Minibinder variants against acyloxyacyl hydrolase

The starting design is a 67-residue minibinder whose two helices, joined by a loop, lie against strands and loops of an acyloxyacyl hydrolase from an Alphaproteobacteria bacterium.

Target sequence: MRKKFMMWLGVTLLLAFGISTAPPVAAQIPFGSFVTLGSPADPPRVALGGGAFDVLPDTKKPGAGATGLAIGEYRFGDVLWIFAPFIGAMGTGKGAFYGYGGFGFDINLAEKWVITPTAAVGYFEHGTGIDLGAHTEFRTGAEFDYRFDNLTRLGVGFYHMSNAGIGKQNPGAELATMVLTVPLR

Starting design: DEAREARIKELKFMKEIMEEFYDMVLERFVNNPGLPKADRLALAVSLVMAGIFIEYAEKQIAELEAQ

Structure prediction before any mutation:
Amino acid sequence: MRKKFMMWLGVTLLLAFGISTAPPVAAQIPFGSFVTLGSPADPPRVALGGGAFDVLPDTKKPGAGATGLAIGEYRFGDVLWIFAPFIGAMGTGKGAFYGYGGFGFDINLAEKWVITPTAAVGYFEHGTGIDLGAHTEFRTGAEFDYRFDNLTRLGVGFYHMSNAGIGKQNPGAELATMVLTVPLR
Amino acid sequence: DEAREARIKELKFMKEIMEEFYDMVLERFVNNPGLPKADRLALAVSLVMAGIFIEYAEKQIAELEAQ
């Protein structure tokens, strides 16, 4: 109960952080002329998209099987060095819901191509789909994007969800996304 | 210097949130060695990312407080 409460408090306070007018500390870390970490020039942004949930199903589990998903994320930008927090939600064609907060960092390849590893934790309801064994679910994965000159991104993501042993069962699920990310200037 | 103090407060808040996340993930990682390899890797990656974030935040706070 105490850790679950602190997690939800943390997600709420992370959202409030994004409305701050404090100067940013965002930075980049160069690795030669081709790879950089962090995207200090990218503003806060919204990602909207869709995809497929439970794409590698364990067909022996009740409710297992791929279904469509819709996803929305508010991404705060690099407010701490190379790291960017985000909050988001997903819904599926089987009535599942996942609301979450997390963070990631950009790996920029030649300024246009971006790989963004992320870690998130949140609250999951399974609807009629796969029961993931707990309401607390961790999402870990990466998104691969093309960044346009106006800082819009178009990309795909692949993620693994796990309750990390909180539940008696931990079937897990994989999901794939396609998202358009639009800067908020 | 109001901006500096506000930044310190934000960094401390963000560090605290990340420390809660780090501690939660670490407890799962240590106390659940039987998790599938993919789950253990995901937790390990999360720990590394959070740990790097926390260390950098600590350095930034210390630098701002020394000004």
């Amino acid at each position: 109960m105490r850790k679950k409460f602190m997690m939800w408090l943390g997600v709420t306070l992370l959202l409030a952080f994004g409305i701050s007018t404090a100067p940013p500390v965002a930075a980049q870390i160069p690795f030669g002329s081709f790879v950089t970490l962090g995207s200090p020039a990218d503003p806060p942004r919204v990602a909207l998209g869709g995809g497929a949930f439970d794409v590698l199903p364990d067909t022996k589990k009740p409710g297992a099987g791929a279904t469509g998903l819709a996803i929305g994320e508010y991404r705060f930008g690099d407010v701490l060095w190379i790291f960017a927090p985000f909050i988001g939600a997903m819904g599926t064609g089987k009535g599942a819901f996942y609301g979450y907060g997390g963070f990631g960092f950009d790996i920029n390849l030649a300024e246009k191509w971006v790989i963004t590893p992320t870690a998130a934790v949140g609250y999951f309801e399974h609807g009629t789909g796969i029961d993931l064994g707990a309401h607390t679910e961790f999402r870990t994965g990466a998104e691969f994007d093309y960044r346009f000159d106006n800082l819009t991104r178009l990309g795909v993501g692949f993620y693994h969800m796990s309750n990390a042993g909180i539940g008696k069962q931990n079937p897990g699920a994989e999901l794939a996304t396609m998202v358009l990310t639009v800067p908020l200037r | 210097d109001e901006a500096r103090e506000a930044r310190i407060k934000e960094l401390k808040f963000m560090k605290e949130i990340m420390e809660e996340f780090y501690d939660m993930v670490l407890e799962r990682f240590v106390n659940n060695p039987g998790l599938p390899k993919a789950d253990r890797l995901a937790l390990a990656v999360s720990l590394v990312m959070a740990g790097i974030f926390i260390e950098y935040a600590e350095k930034q706070i210390a630098e701002l407080e020394a000004q």

Nothing here has been assayed; all structures and effects on binding are model predictions.

On binder helix 1, Arg7 and Met14 meet target Val25, Val79 and Leu80, while Met18, Phe21, Met24 and Val25 cover a hydrophobic patch around target Phe103 and Phe138. Near the turn, binder Arg28, Leu35 and Leu43 surround target Ala164. On helix 2, Asp39 hydrogen-bonds to target His160, Ser162 and Asn170, and binder Ala42 rests on target Thr140. Farther along, binder Met49 lies on target Phe103, Phe105 and Thr118, and binder Ile52, Phe53 and Tyr56 meet the target loop bearing Leu80, Trp81 and Phe83. Every mutation is made in the binder, starting from the incumbent, the best design so far.

1. Met18Val and Ala50Leu are made together. Met18 lies against target Phe103, which Ala50 only grazes. In the model, the pair renders the binder less sticky toward the target, and the starting design stays the incumbent. The variant cannot be placed reliably. Shortening one side chain and enlarging the other may spoil the fit around that ring, but their effects cannot be separated here.

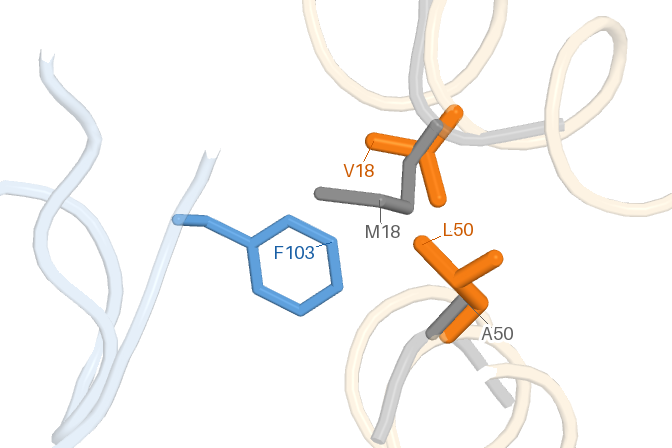
Met18Val and Ala50Leu near target Phe103, overlaid on the earlier pose, with old side chains gray, new ones orange and target residues blue. The close-ups each come from a single predicted structure, whose polar contacts are dashed; some don't hold up in repeat predictions, and the text doesn't count them.

2. Asn32Gln lengthens a loop residue that brushes target Ala164 and Gly165. The binder is now predicted to bind the target less readily, so Asn32 stays. No dependable pose emerges to explain this. Since the amide is retained, the shorter side chain may matter for the shape of the binder's turn.

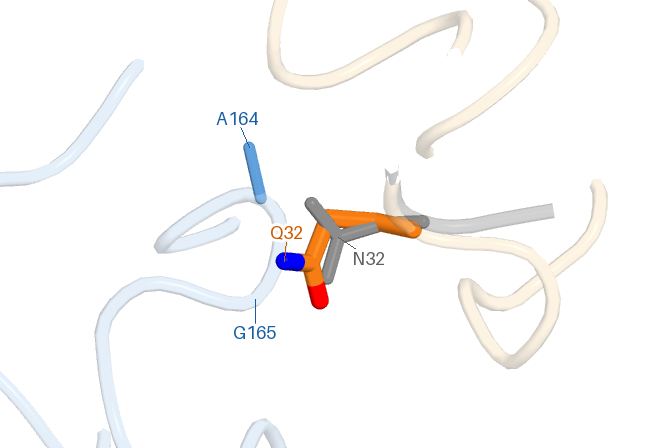
Asn32Gln beside target Ala164 and Gly165, overlaid on the earlier pose.

3. Ala42Gln replaces the helix 2 methyl group resting on target Thr140. Predicted affinity goes up, and this variant becomes the incumbent. Gln42 fits against target Phe138, Thr140 and His160, and hydrogen-bonds to Ser162 and to the backbone of Phe138 and His160. Binder Ala38 and Val45 also gain contacts, while Asp39 gives up its bond to target Ser162. Glutamine probably reaches polar groups on the strands that alanine could not satisfy.

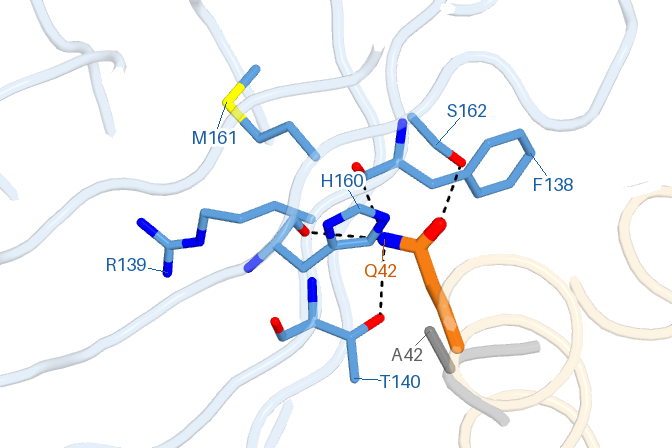
Ala42Gln with target Phe138, Thr140, His160 and Ser162.

4. Ile17Met alters a helix 1 residue that, in the incumbent, touches Val11 and Leu15 near the target's N-terminus. The model estimates that it diminishes binding, and Ile17 is kept. Met17 finds no lasting partner, and binder Met14 loses target Val79. The more rigid, branched isoleucine may hold this part of the helix in place better.

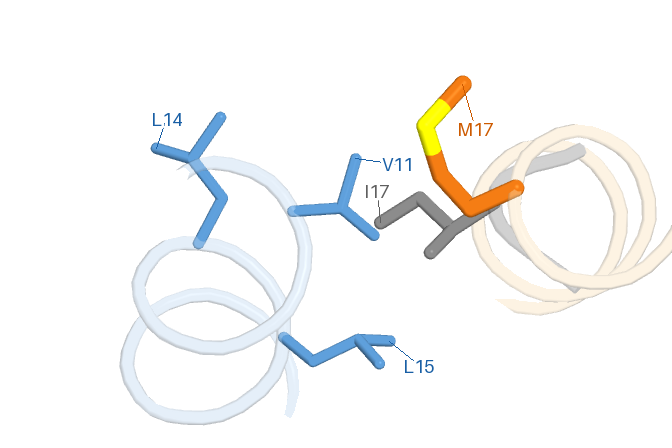
Ile17Met with target Val11, Leu14 and Leu15.

5. Leu43Trp puts an indole on helix 2 where leucine sits against target Ala164. The mutation renders the modelled binder far less sticky toward the target and is dropped. There is no trustworthy pose from which to read new contacts. Binder Arg28 and Leu35 already gather around the same alanine, so tryptophan may lack room.

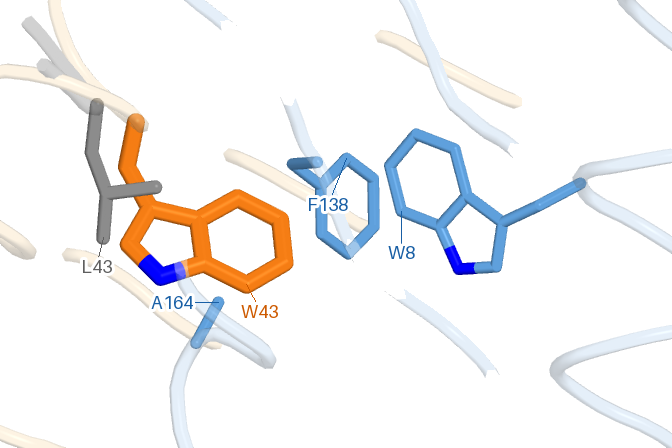
Leu43Trp with target Trp8, Phe138 and Ala164.

6. Met14Ile changes the helix 1 residue lying on target Val79. With it, the binder is expected to bind less readily, and the incumbent stands. Ile14 contacts target Leu15 and Ile19 instead. Methionine's longer, unbranched chain may be needed to reach Val79, and the substitute contacts apparently do not compensate.

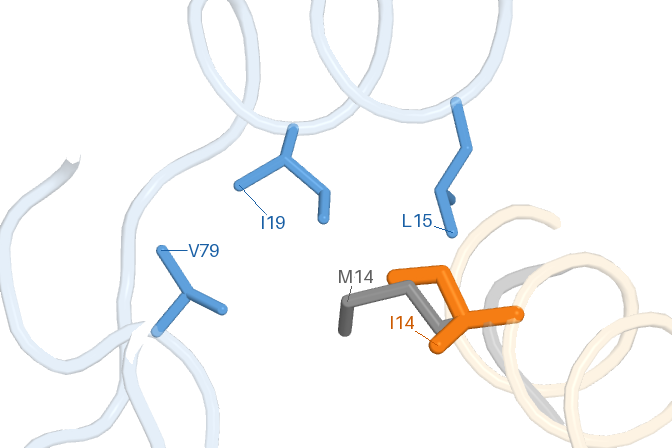
Met14Ile with target Leu15, Ile19 and Val79.

7. Glu10Gln removes a negative charge from a helix 1 position that skims target Gly18 and Ala22. Predicted affinity rises, and the mutation joins Gln42 in the incumbent. Gln10 makes only glancing contact with target Ile19, so contacts do not explain the gain. A neutral amide may be easier to accommodate beside this largely nonpolar stretch.

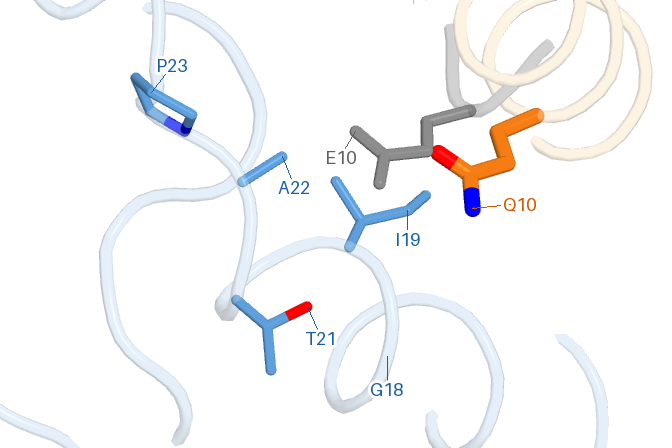
Glu10Gln with target Gly18, Ile19 and Ala22.

8. Tyr56Arg replaces a helix 2 ring that leans on target Leu80 and Trp81. The model estimates that it boosts binding, and it is carried forward. Arg56 keeps both partners, and binder Phe53 gains contact with target Phe103. Arginine can lie along an aromatic ring while leaving its tip in water, and removing the tyrosine may let the neighbouring helix turn settle closer.

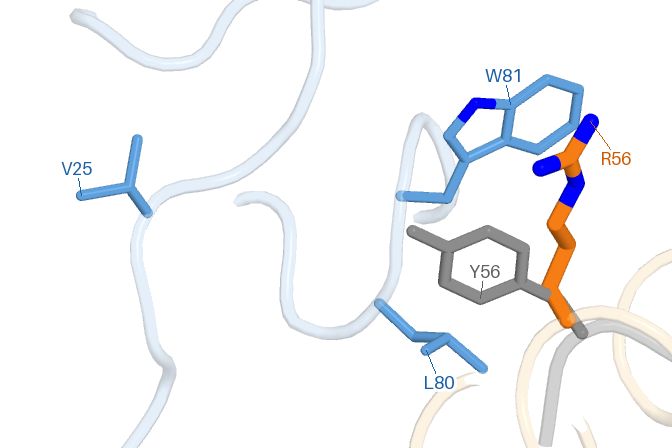
Tyr56Arg with target Val25, Leu80 and Trp81.

9. Met18Ile changes the helix 1 methionine over target Phe103, this time alone. By prediction, it leaves the binder less sticky toward the target, and Met18 remains. Ile18 still touches Phe103, and binder Phe13 picks up target Leu14, so no lost contact accounts for the result. Isoleucine, like the valine tried earlier, branches near the backbone and may conform to the ring less well than methionine.

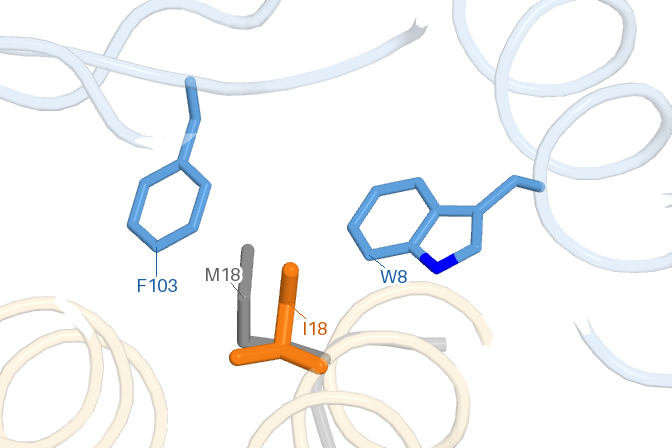
Met18Ile with target Trp8 and Phe103.

10. Ile52Pro and Gln60Glu come together on helix 2, where Ile52 contacts target Trp81 and Phe83, and Gln60 contacts target Leu80. The binder is now computed to bind more readily, and both enter the incumbent. The pose shifts, with Pro52 retaining only Phe83 and Glu60 still on Leu80. Proline usually disrupts a helix, but a bend here might improve its seating. Glu60 could also pair with binder Arg56 one turn away. Neither mutation can be credited alone.

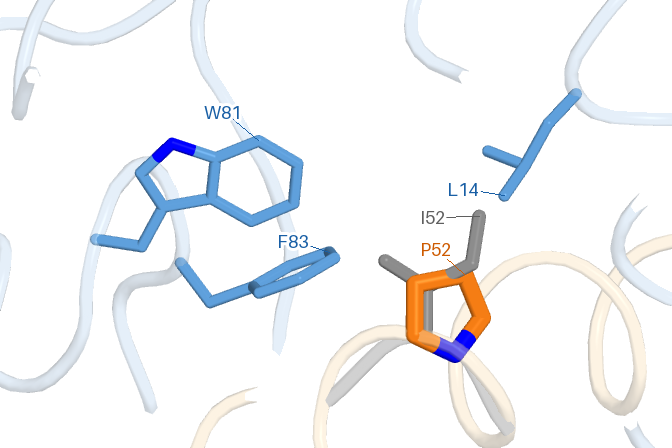
Ile52Pro with target Leu14, Trp81 and Phe83, the old binder overlaid on the new pose.

11. Ala50Met enlarges a helix 2 residue at the fringe of target Phe103. Predicted affinity goes down sharply, and Ala50 is retained. Met50 does reach the ring, but binder Phe21 loses target Phe103 and Phe138, and binder Met14 loses target Val79. Bulk here probably pries helix 1 away, a reading consistent with the earlier variant containing Leu50.

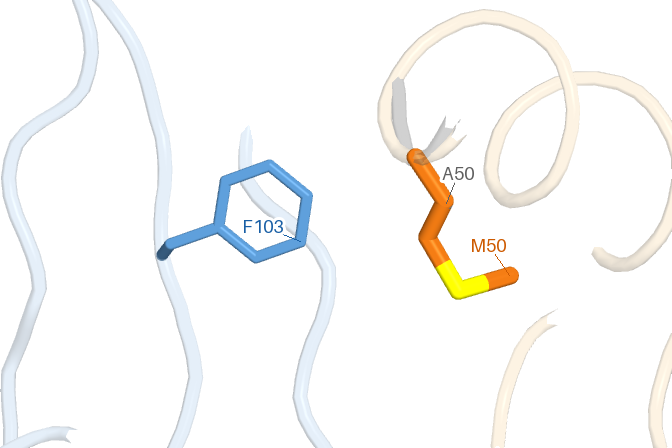
Ala50Met with target Phe103, the old binder overlaid on the new pose.

12. Arg56His swaps out the arginine lying along target Leu80 and Trp81. The model estimates that binding is essentially unchanged, so the incumbent keeps Arg56. His56 holds the same partners, though binder Glu60 slips off Leu80. Histidine is mostly neutral, which suggests that arginine's advantage over tyrosine does not rest on a full positive charge.

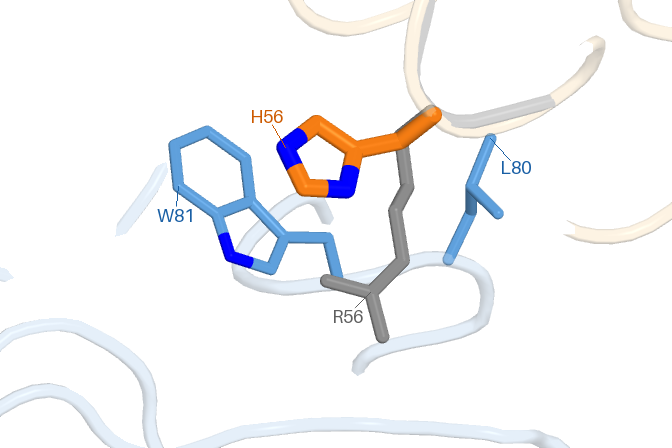
Arg56His with target Leu80 and Trp81, the old binder overlaid on the new pose.

13. Asp39Arg and Phe53Met alter two separate parts of helix 2. Asp39 hydrogen-bonds to target His160 and Asn170, while Phe53 nestles among target Leu80, Phe83 and Phe103. In the model, the pair makes the binder much less sticky, and neither is kept. The variant has no reliable placement. Charge reversal could break the polar anchor, and losing the ring could loosen the aromatic cluster; either or both may be responsible.

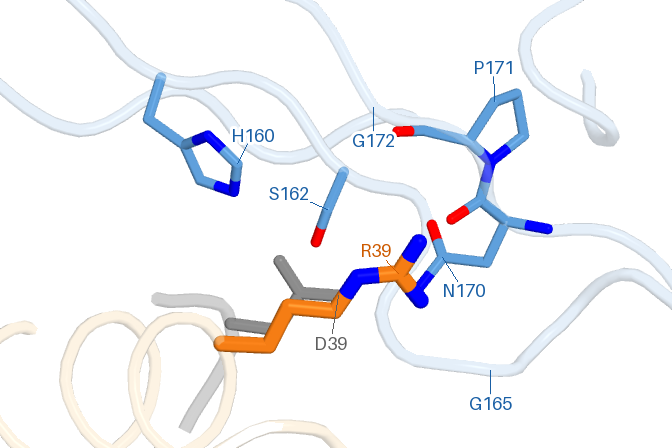
Asp39Arg near target His160, Ser162 and Asn170, overlaid on the earlier pose.

14. Gln42Leu is paired with Met49His. In the incumbent, Gln42 hydrogen-bonds to target Phe138, Thr140, His160 and Ser162, and Met49 covers target Phe103, Phe105, Thr118 and Ala119. The binder is predicted to bind far less readily, and the incumbent holds. Leu42 fills the site without those hydrogen bonds. His49 keeps methionine's partners and bonds to the backbone of target Pro117. Burying unpaired polar groups under leucine, or setting a polar ring among phenylalanines, could each be costly, but neither is tested alone.

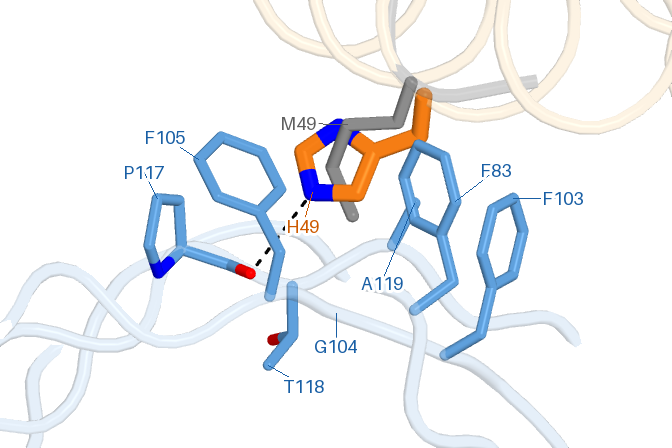
Met49His with target Phe103, Phe105, Pro117, Thr118 and Ala119, the old binder overlaid on the new pose.

15. Gln42Trp replaces the same hydrogen-bonding glutamine between target Thr140 and His160, with no accompanying mutation. Predicted affinity falls steeply, and Gln42 stays. Trp42 lies on target Thr140, Gly141 and His160 in a shifted pose, lacking the amide's bonds. Binder Arg28 loses its bond to the backbone of target Ala164, and binder Ala38 and Met49 lose contacts too. Taken with alanine and leucine, this suggests that the site rewards polar fit over bulk.

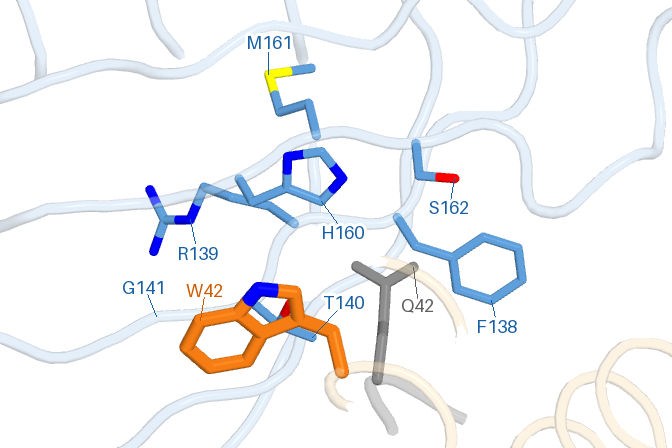
Gln42Trp with target Phe138, Thr140, Gly141 and His160.

16. Ile54Trp enlarges a helix 2 residue that has no persistent contact with the target. The model estimates that it greatly diminishes binding, and it is set aside. Trp54 does not engage the target either, and binder Val45 even gains target Thr140, so the contacts offer no explanation. The indole may disturb how the binder's helices fit together.

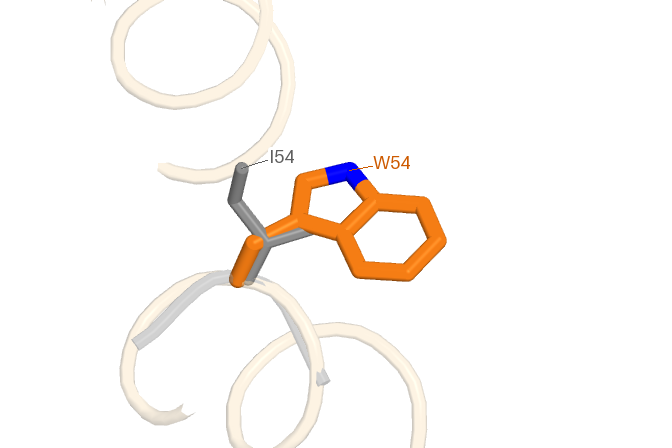
Ile54Trp, with the old binder overlaid on the new pose.

17. Tyr22Ile changes a helix 1 residue that also stays clear of the target. The mutation renders the modelled binder far less sticky, and Tyr22 is kept. Ile22 remains off the interface, yet binder Ala38, Gln42 and Phe53 lose their respective contacts with target His160, Ser162 and Phe103, while binder Arg7 and Asp39 gain contacts. Tyrosine may brace the helices in the arrangement that presents helix 2 to the target.

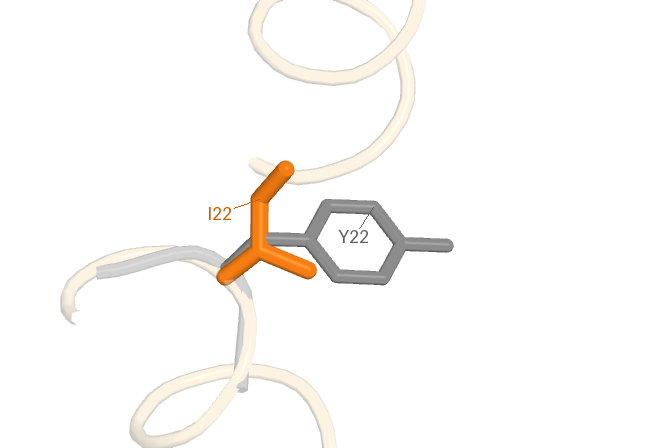
Tyr22Ile, with the old binder overlaid on the new pose.

18. Ser46Gln extends a small helix 2 residue that lightly touches target Ala119 and Thr140. The binder is now expected to bind much less readily, and Ser46 remains. Gln46 presses on target Ala119 and Phe138 and hydrogen-bonds to Thr140, and further contacts appear as the pose shifts. These additions do not explain the loss. The longer side chain may act as a wedge that forces a poorer overall fit.

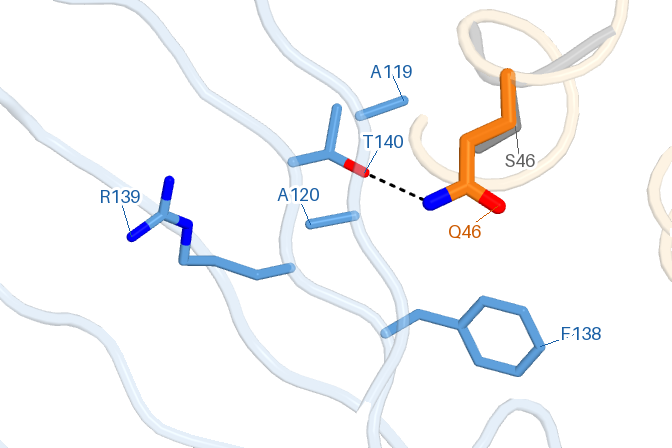
Ser46Gln with target Ala119, Phe138 and Thr140, the old binder overlaid on the new pose.

The best design of the series is variant 10, which carries Glu10Gln, Ala42Gln, Ile52Pro, Tyr56Arg and Gln60Glu. Its predicted binding ranks far above that of the start, and its interface is modelled with confidence.

Final design: DEAREARIKQLKFMKEIMEEFYDMVLERFVNNPGLPKADRLQLAVSLVMAGPFIERAEKEIAELEAQ

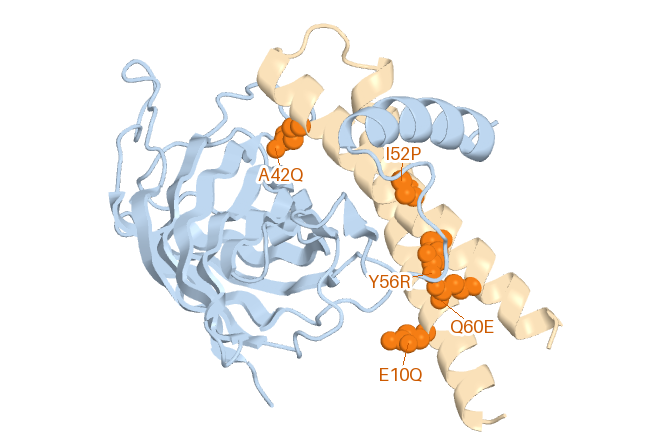
The whole final complex, with the target pale blue, the binder pale orange and side chains that differ from the start shown as orange spheres.

The predictions favor a binder that joins a hydrophobic face to a polar anchor. Binder Met18, Phe21, Met24, Val25, Met49 and Phe53 cover the surface around target Phe103, Phe105 and Phe138, and binder Met14 reaches target Val79. Flexible methionine is preferred to isoleucine at positions 14 and 18. At the polar end, the clearest preference is for glutamine at 42, whose amide bonds to the target's strand backbone and to Thr140 and Ser162. Binder Asp39 and Arg28 add hydrogen bonds nearby, and leucines at 35 and 43 flank target Ala164.

Toward the edges, the predictions favor neutral glutamine over glutamate at binder position 10, and arginine or histidine at 56 against target Leu80 and Trp81. Binder Pro52 and Glu60 are supported only as a pair. The changes to avoid are added bulk at 43, 46 and 50, a hydrophobic replacement at 42, and the combined loss of Asp39 and Phe53. Binder Ile17, Tyr22, Asn32 and Ile54 are also best retained: they lie outside the main interface, yet the substitution tried at each lowers predicted binding.